# Antibody Fv designs against a YwqK family antitoxin

The target is a toxin-antitoxin system YwqK family antitoxin from Burkholderiales, possibly a single domain of it.

Target sequence: MNGKRHREDGPAVEWADGKNKEWYLNGKRHREDGPAVEWSDGTKSWYLNGQLHREDGPAIEGADGSKSWYLNGKLHCEDGPAIECADGTKVWYLNGQELF

Starting Fv, numbered sequentially along each chain: VH: DVQLQESGPSLVKPSQTLSLTCSVTGDSVTSDSWSWIRKFPGNRLEYMGYVATDGDTDYNPSLKSRISITRDTSKNQYYLDLNSVTTEDTATYYCANGHLDYWGQGTLVTVSA VL: DIVLTQSPATLSVTPGNSVSLSCRASQSLFGYLHWYQQKSHESPRLLIKYADTRESGIPSRFRGRGRGTRFRLSINSVETEDFGMYFCQQDLNQPLTFGGGTKLEIK

Co-folded model of the target and the binder:
Amino acid sequence: MNGKRHREDGPAVEWADGKNKEWYLNGKRHREDGPAVEWSDGTKSWYLNGQLHREDGPAIEGADGSKSWYLNGKLHCEDGPAIECADGTKVWYLNGQELF
Amino acid sequence: DVQLQESGPSLVKPSQTLSLTCSVTGDSVTSDSWSWIRKFPGNRLEYMGYVATDGDTDYNPSLKSRISITRDTSKNQYYLDLNSVTTEDTATYYCANGHLDYWGQGTLVTVSA
Amino acid sequence: DIVLTQSPATLSVTPGNSVSLSCRASQSLFGYLHWYQQKSHESPRLLIKYADTRESGIPSRFRGRGRGTRFRLSINSVETEDFGMYFCQQDLNQPLTFGGGTKLEIK
């Protein structure tokens, strides 16, 4: 059913129910030039090699305005909070370790 | 239709290596990611890790120093090795595909002196 | 690790009645939450993927809802075959994690 998720460096729709679009490389969520998962409500998630990752912005942008920063699968943001909740709550992380 | 079946010993002594095989039929072991999951007494499930289509692995950090997941494309099998087991590794072990929508039947492994 | 907390731990119900099971996440999963059923002596069976989408062959009495940190599985008009364990599972981030489960049992 959902067994084949391999596409190199291009848009791929692996999910047939229309709820989200996912990009894969070698069976892992992966996309270098944009979010690797796009939900129909506008939520976006960036992955490289199966790990949440984005260097130039939040790796998850929620449709509700929430944001989360990840590098190599770990919460991380040197310039501010790594999590910004829709209600304004902010949490700081470096390399997966919560600060403060 | 994809089918997965675990095989291996049901009893392992402490400090030894637990070694299990998953036989895959209905798909190639190189066409998907393949996972190991275990269920402890008391119904707690723990995701152990996977081997990806390119052979790369990702392991639960709680097991990282003890776990190895490998595959043999000629036999269409993949394997779990868990080193230095203790009685706390007693669990039912499952193989599954990367999306966890195909599971083996599970095999109980007891770690006991 | 993303922690999933399921409640109640045990839910007793008379067949024909409806139930709702909770799963709460330690951080927003958005919609990256799945539900599994496991009956005695069986492997886990995927019921609901991405919070609300039934897997093929799953009866319509199973319905999932939720987004963010709060998710529920509803079973309308519970049947005797529905008794067993129910787990939520997230795949937003590695390692994949499961909730502690809810046991659904006959009252």

All structures and effects on binding described here are computer predictions, not laboratory measurements.

## Mutant 1

Light-chain Y32W and D52V were predicted to destabilize the complex. Y32 had hydrogen-bonded to target W39 and S45 while resting against R29, V37 and W39. Tryptophan still packed there but made neither bond, and valine could not replace the salt bridge from D52 to target K19. Either polar loss could explain the result.

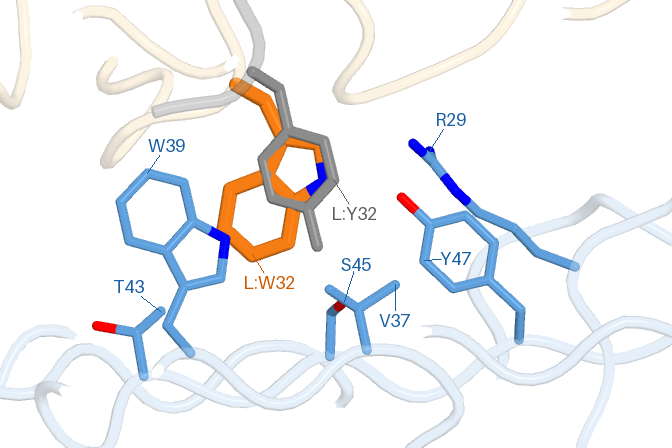
Light-chain Y32W near target W39 and S45, with the old side chain gray, the new one orange and target residues blue. Here and below, any dashes link polar atoms that lie close in one sampled model; a bond that most other predictions lack is treated as absent in the text.

## Mutant 2

Heavy-chain Y102I with light-chain F30N, Y50L and D91S ranked far worse, and no reliable binding mode emerged. In the parent's light chain, F30 covered target T43, I60 and G62, Y50 lay against W15 and W39, and D91 paired with R29. Removing two rings and a salt bridge together was probably too much.

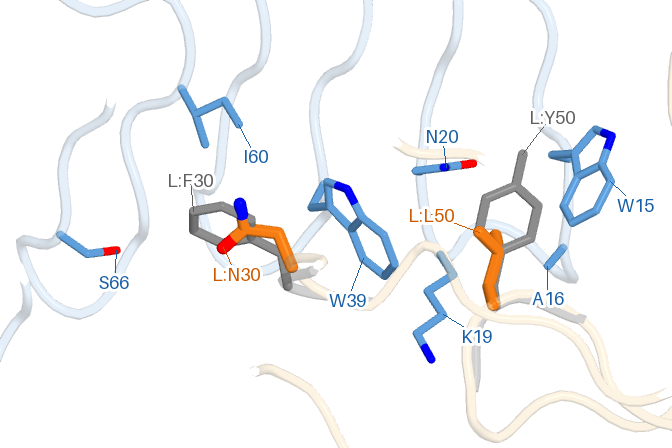
Light-chain Y50L and F30N with target W15, W39 and I60.

## Mutant 3

Heavy-chain T53N and D54E with light-chain Y50G and N93G were predicted to impair binding. The heavy-chain pair largely let go of target N26. In the light chain, G50 had no ring to lay against target W15 and W39, and G93 lost the contacts with target L52 and G73. The Fv shifted, with no single edit clearly responsible.

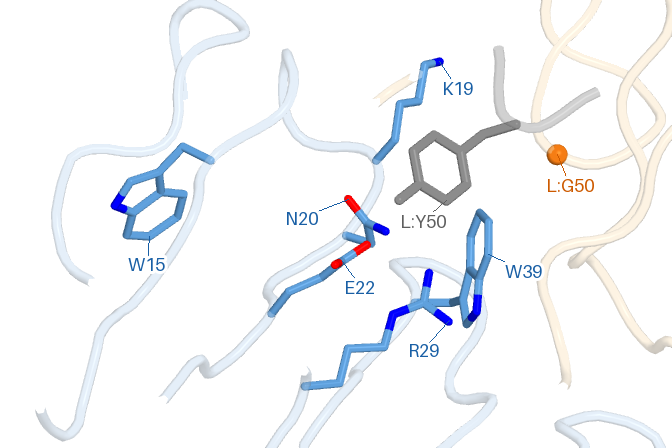
Light-chain Y50G near target W15, E22 and W39.

## Mutant 4

Heavy-chain D27G and light-chain Y50F were predicted to be harmless, and the parent was retained. D27 had only brushed target K4. F50 gave up the hydrogen bond to target E22 but stayed against W15 and W39, suggesting that the ring mattered more than its hydroxyl.

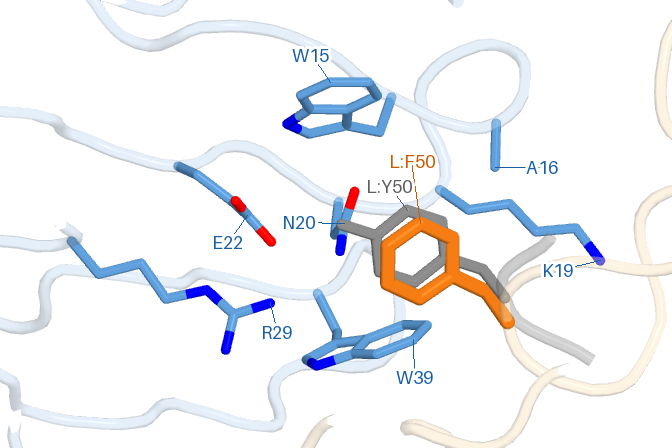
Light-chain Y50F with target W15, E22 and W39.

## Mutant 5

Heavy-chain D54Q, D101A and Y102W with light-chain T53Y ranked about level with the parent, which stayed in place. Q54 added a hydrogen bond to target N26 through its own backbone, and Y53 traded contact with target D17 for W15 and A16. Heavy-chain positions 101 and 102 had no lasting target contact before or after. The new contacts brought no net gain.

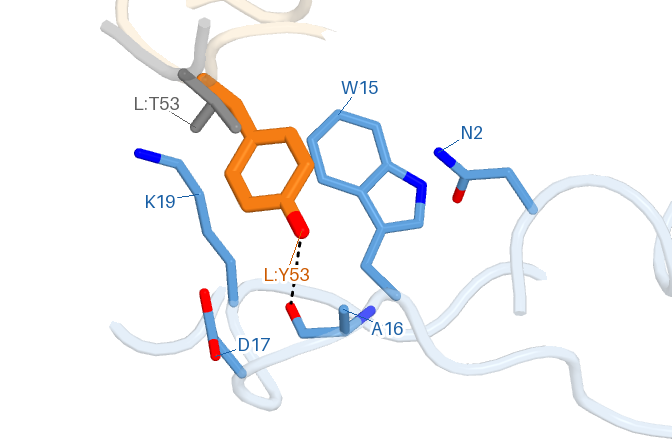
Light-chain T53Y beside target W15, A16 and D17.

## Mutant 6

Heavy-chain Y50Q, A52G, T53S and Y102F were predicted to stabilize the complex, and this mutant became the parent. T53 had made one hydrogen bond to the backbone of target N26, whereas S53 bonded to both its backbone and side chain and added a backbone-to-backbone bond. Smaller residues at 52 and 53 may have let CDR-H2 settle closer, although no edit was tested alone.

Heavy-chain D58 also gained a salt bridge to target K28, while heavy-chain H99 lost its bond to target R5. Q50 and F102 only grazed the target.

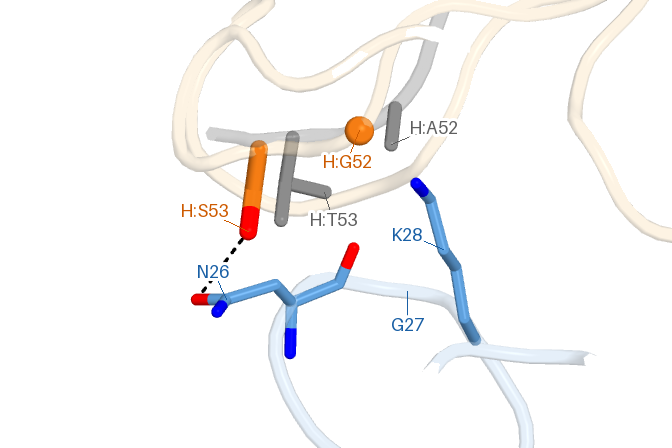
Heavy-chain T53S and A52G beside target N26, G27 and K28.

## Mutant 7

Heavy-chain G52W with light-chain D52E was expected to be a much weaker binder. E52 preserved the salt bridge to target K19, so suspicion falls on the tryptophan. It pressed against target G27 and K28 and the Fv moved, costing heavy-chain S53 its packing on target N26 and heavy-chain D58 its salt bridge. This spot probably lacked room for an indole.

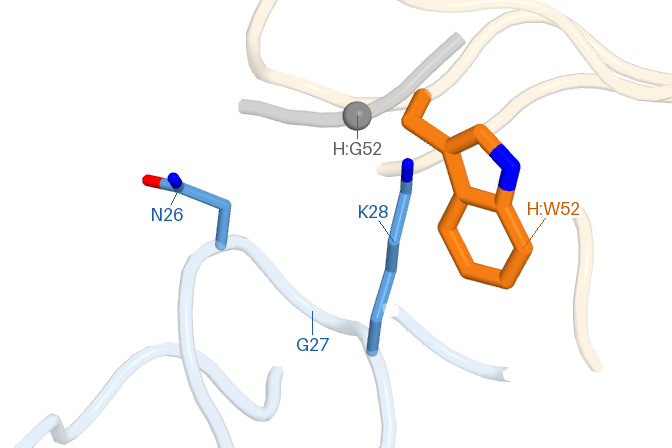
Heavy-chain G52W with target N26, G27 and K28.

## Mutant 8

Heavy-chain S53Y and F102I were predicted to be harmful. Tyrosine reached target G3, H6 and G27 but forfeited serine's hydrogen bonds to N26. The Fv shifted, and heavy-chain D58 lost its pairing with target K28. Since F102 had scarcely met the target, position 53 was the likelier cause.

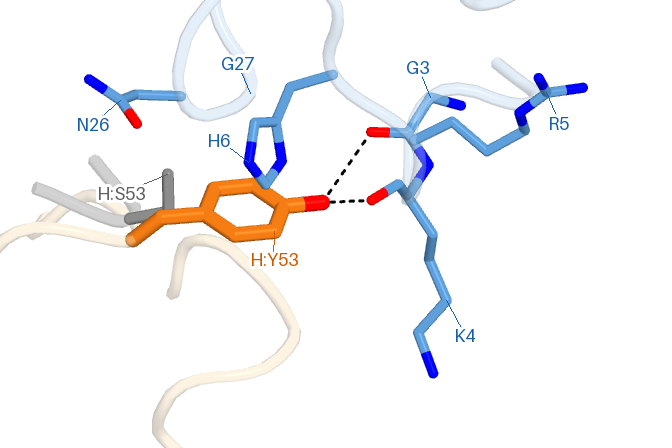
Heavy-chain S53Y among target G3, H6, N26 and G27.

## Mutant 9

Heavy-chain G52S, S53Y and F102S with light-chain F30Q ranked worse. Y53 again abandoned the hydrogen bonds to target N26, this time bonding to the backbone of R5. Q30 kept target T43 and I60 but lost G62, while S52 and S102 contributed little contact. A wider reach at position 53 apparently did not repay the losses.

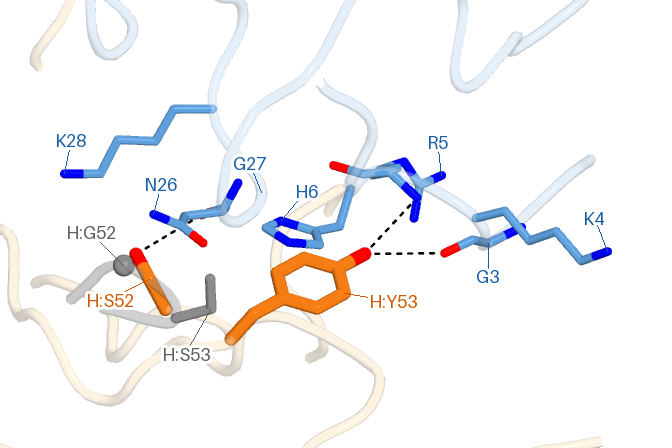
Heavy-chain S53Y and G52S near target R5, N26 and K28.

## Mutant 10

Light-chain Q27L and F30Y were predicted to improve binding, and both were carried forward. Y30 kept a ring over target I60 and G62, and its hydroxyl bonded to S66 and S68. L27 gave up a hydrogen bond to target Y70 and only skimmed L75. The tyrosine, which suits a nonpolar patch edged with serines, was the more plausible source of the gain.

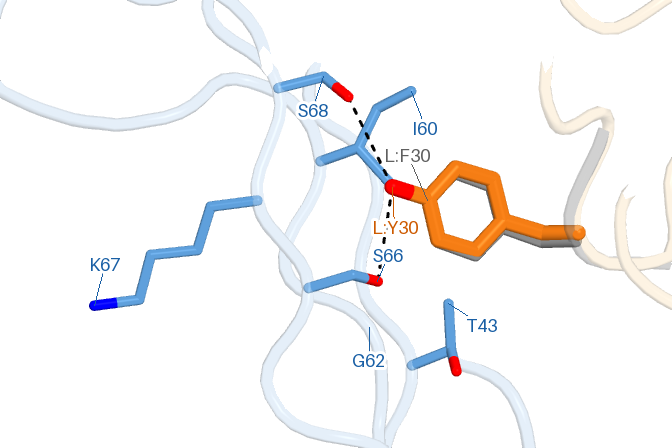
Light-chain F30Y with target I60, G62, S66 and S68.

## Mutant 11

Heavy-chain D101N with light-chain Y32V, E55Q and Q94S was predicted to destabilize the complex. Valine was too short to reproduce the packing of Y32 and had no hydroxyl for target W39 and S45. The other three positions had made little or no contact, pointing to Y32V, though some contacts elsewhere also disappeared.

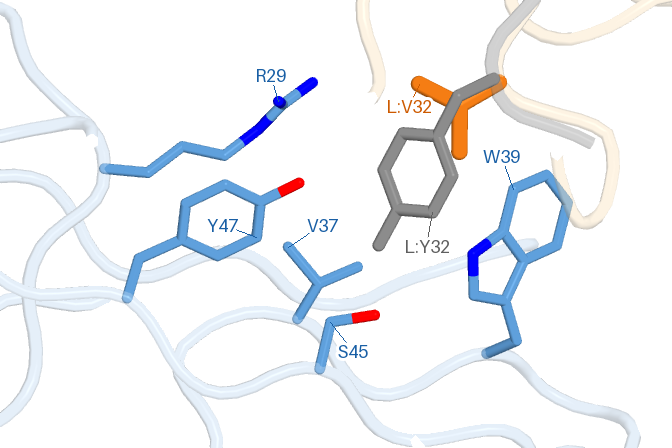
Light-chain Y32V facing target R29, V37, W39 and S45.

## Mutant 12

Heavy-chain S53T and light-chain Y30F, both returns to starting residues, ranked worse. T53 kept just one hydrogen bond to target N26, and F30 still packed but could not bond to target S66 or S68. This supported the value of these polar contacts without separating the two sites.

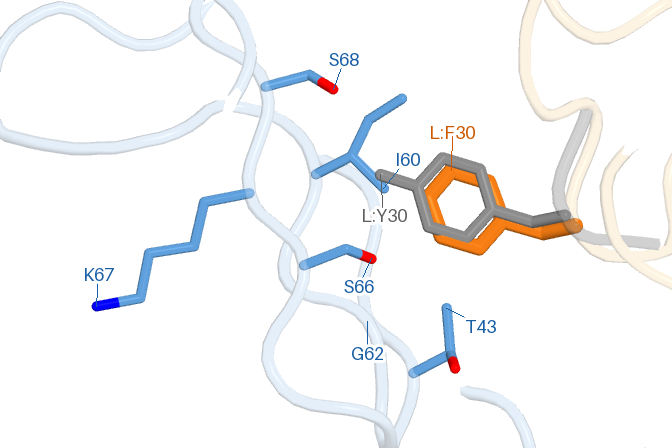
Light-chain Y30F near target I60, S66 and S68.

## Mutant 13

Light-chain Y50D, E55Q, D91E and L92A were predicted to impair binding severely, leaving no dependable model of the complex. Y50D replaced the ring against target W15 and W39 with a carboxylate near E22, where repulsion was plausible. D91E lengthened the partner of target R29, and L92A removed most of a side chain that had covered target L52 and I60. Their separate effects remained unknown.

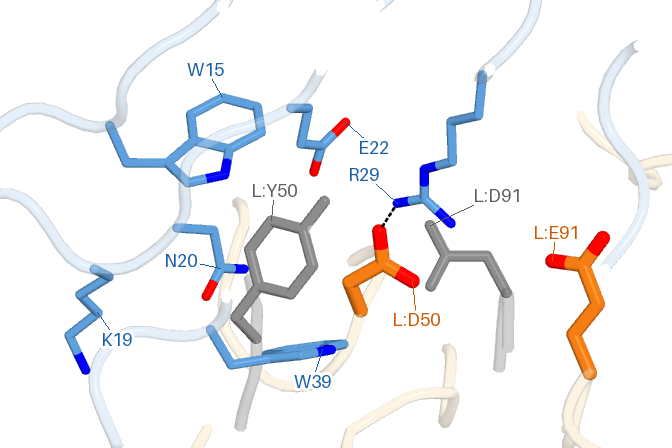
Light-chain Y50D and D91E with target E22, R29 and W39.

## Mutant 14

Heavy-chain S33A, D58H and H99T with light-chain L92M gave a design expected to be a stronger binder, and it became the parent. H58 exchanged the salt bridge to target K28 for packing against K28 and N49 and a hydrogen bond to the N49 backbone. Heavy-chain D56 also gained a bond to target N49.

A33 still rested on target G27, though without serine's hydrogen bond, and M92 kept target I60 and the backbone bond to Y47. T99 surrendered most of histidine's contact with target R5 and Y24. The new hold on N49 may have outweighed these losses.

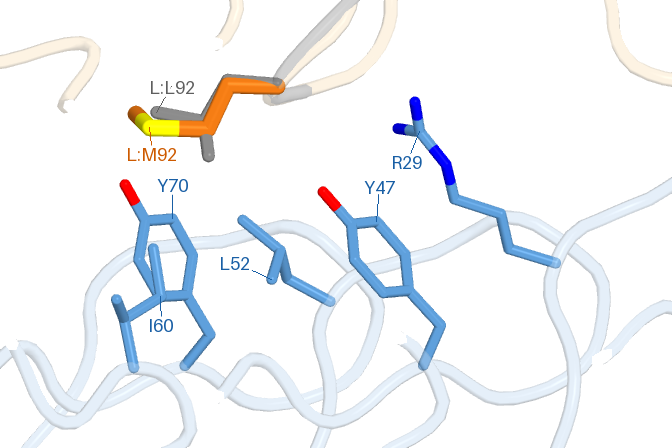
Light-chain L92M near target Y47, L52 and I60.

## Mutant 15

Light-chain Y30L, Y32W, Y50A and S56G ranked far worse and yielded no trustworthy binding mode. S56 had made no lasting contact, but the three tyrosines had covered the target from W39 to I60 and hydrogen-bonded to E22, S45 and S66, among others. Replacing all three probably dismantled the core of the interface.

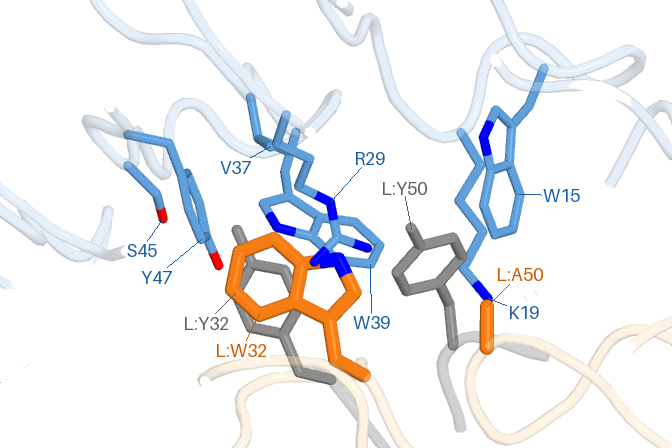
Light-chain Y32W and Y50A around target R29, W39 and S45.

## Mutant 16

Heavy-chain S53I and light-chain L27Y were predicted to be very harmful. Isoleucine touched target N26 but made none of serine's hydrogen bonds, and heavy-chain A33 and H58 lost contacts with target G27, K28 and N49. Light-chain position 27 stayed peripheral, so the branched, nonpolar side chain in CDR-H2 was the likelier problem.

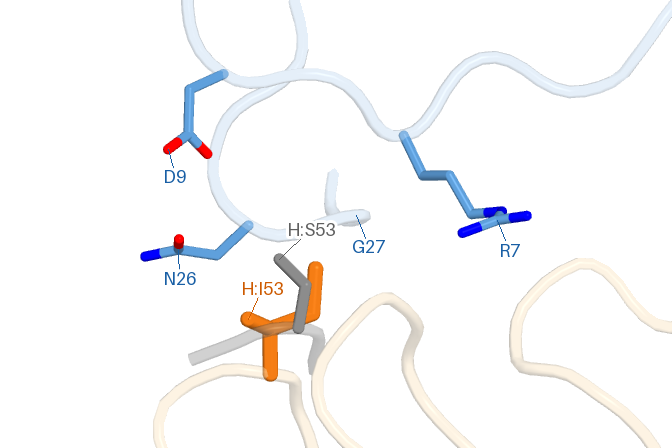
Heavy-chain S53I beside target N26 and G27.

## Mutant 17

Heavy-chain D101N and light-chain G31V were predicted to weaken binding. N101 lost only a faint contact with target R5. V31 packed against target W39, but the Fv shifted and heavy-chain H58 lost target K28 and N49. Added bulk at light-chain position 31 may have displaced the whole binder.

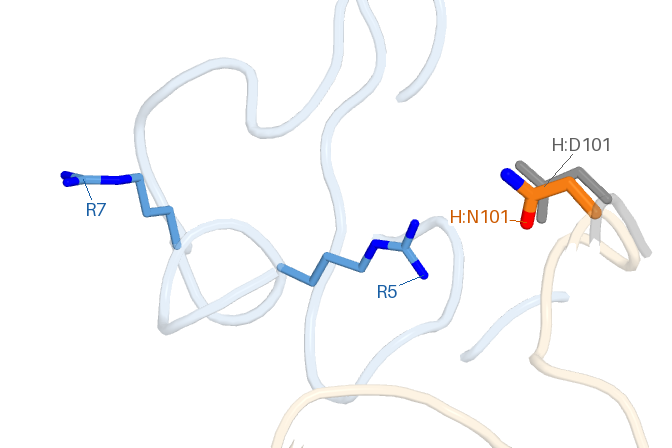
Heavy-chain D101N near target R5 and R7.

## The resulting design

Mutant 14 was the best overall and ranked far better than the start, with a confidently predicted interface. It carried heavy-chain S33A, Y50Q, A52G, T53S, D58H, H99T and Y102F, and light-chain Q27L, F30Y and L92M.

Its sequence: VH: DVQLQESGPSLVKPSQTLSLTCSVTGDSVTSDAWSWIRKFPGNRLEYMGQVGSDGDTHYNPSLKSRISITRDTSKNQYYLDLNSVTTEDTATYYCANGTLDFWGQGTLVTVSA VL: DIVLTQSPATLSVTPGNSVSLSCRASLSLYGYLHWYQQKSHESPRLLIKYADTRESGIPSRFRGRGRGTRFRLSINSVETEDFGMYFCQQDMNQPLTFGGGTKLEIK

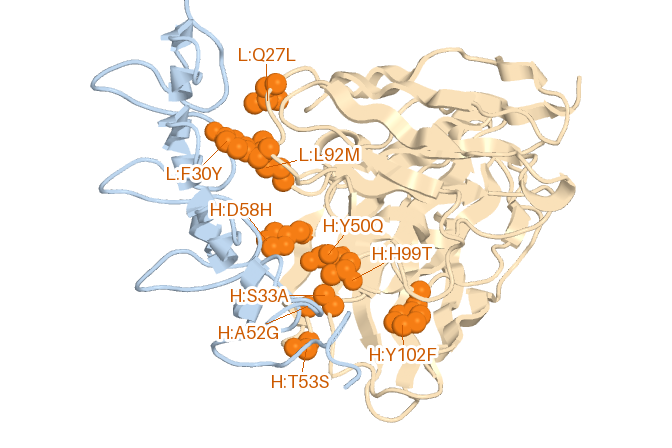
The whole complex, with the target pale blue, the binder pale orange and side chains that differ from the start shown as orange spheres.

## What the target wants

On the light chain, the predictions favored three aromatic residues against the target's strands: Y30 over target I60 and G62 with its hydroxyl at S66, Y32 bonded to target W39 and S45, and a ring at position 50 against W39, where phenylalanine was also tolerated. Around them, the best design kept light-chain D52, R67 and D91 paired with target K19, D41 and R29, respectively, while light-chain M92 and N93 covered target I60 and L52.

On the heavy chain, they favored a compact, polar CDR-H2 against the target's loops: glycine at 52, serine at 53 bonded to target N26, and D56 and H58 engaging target K28 and N49.

They argued against bulk at heavy-chain 52 and 53 or light-chain 31, against replacing light-chain Y32, and against losing the ring at light-chain 30 or 50. Every mutant combined edits, so these single-position preferences remain inferences.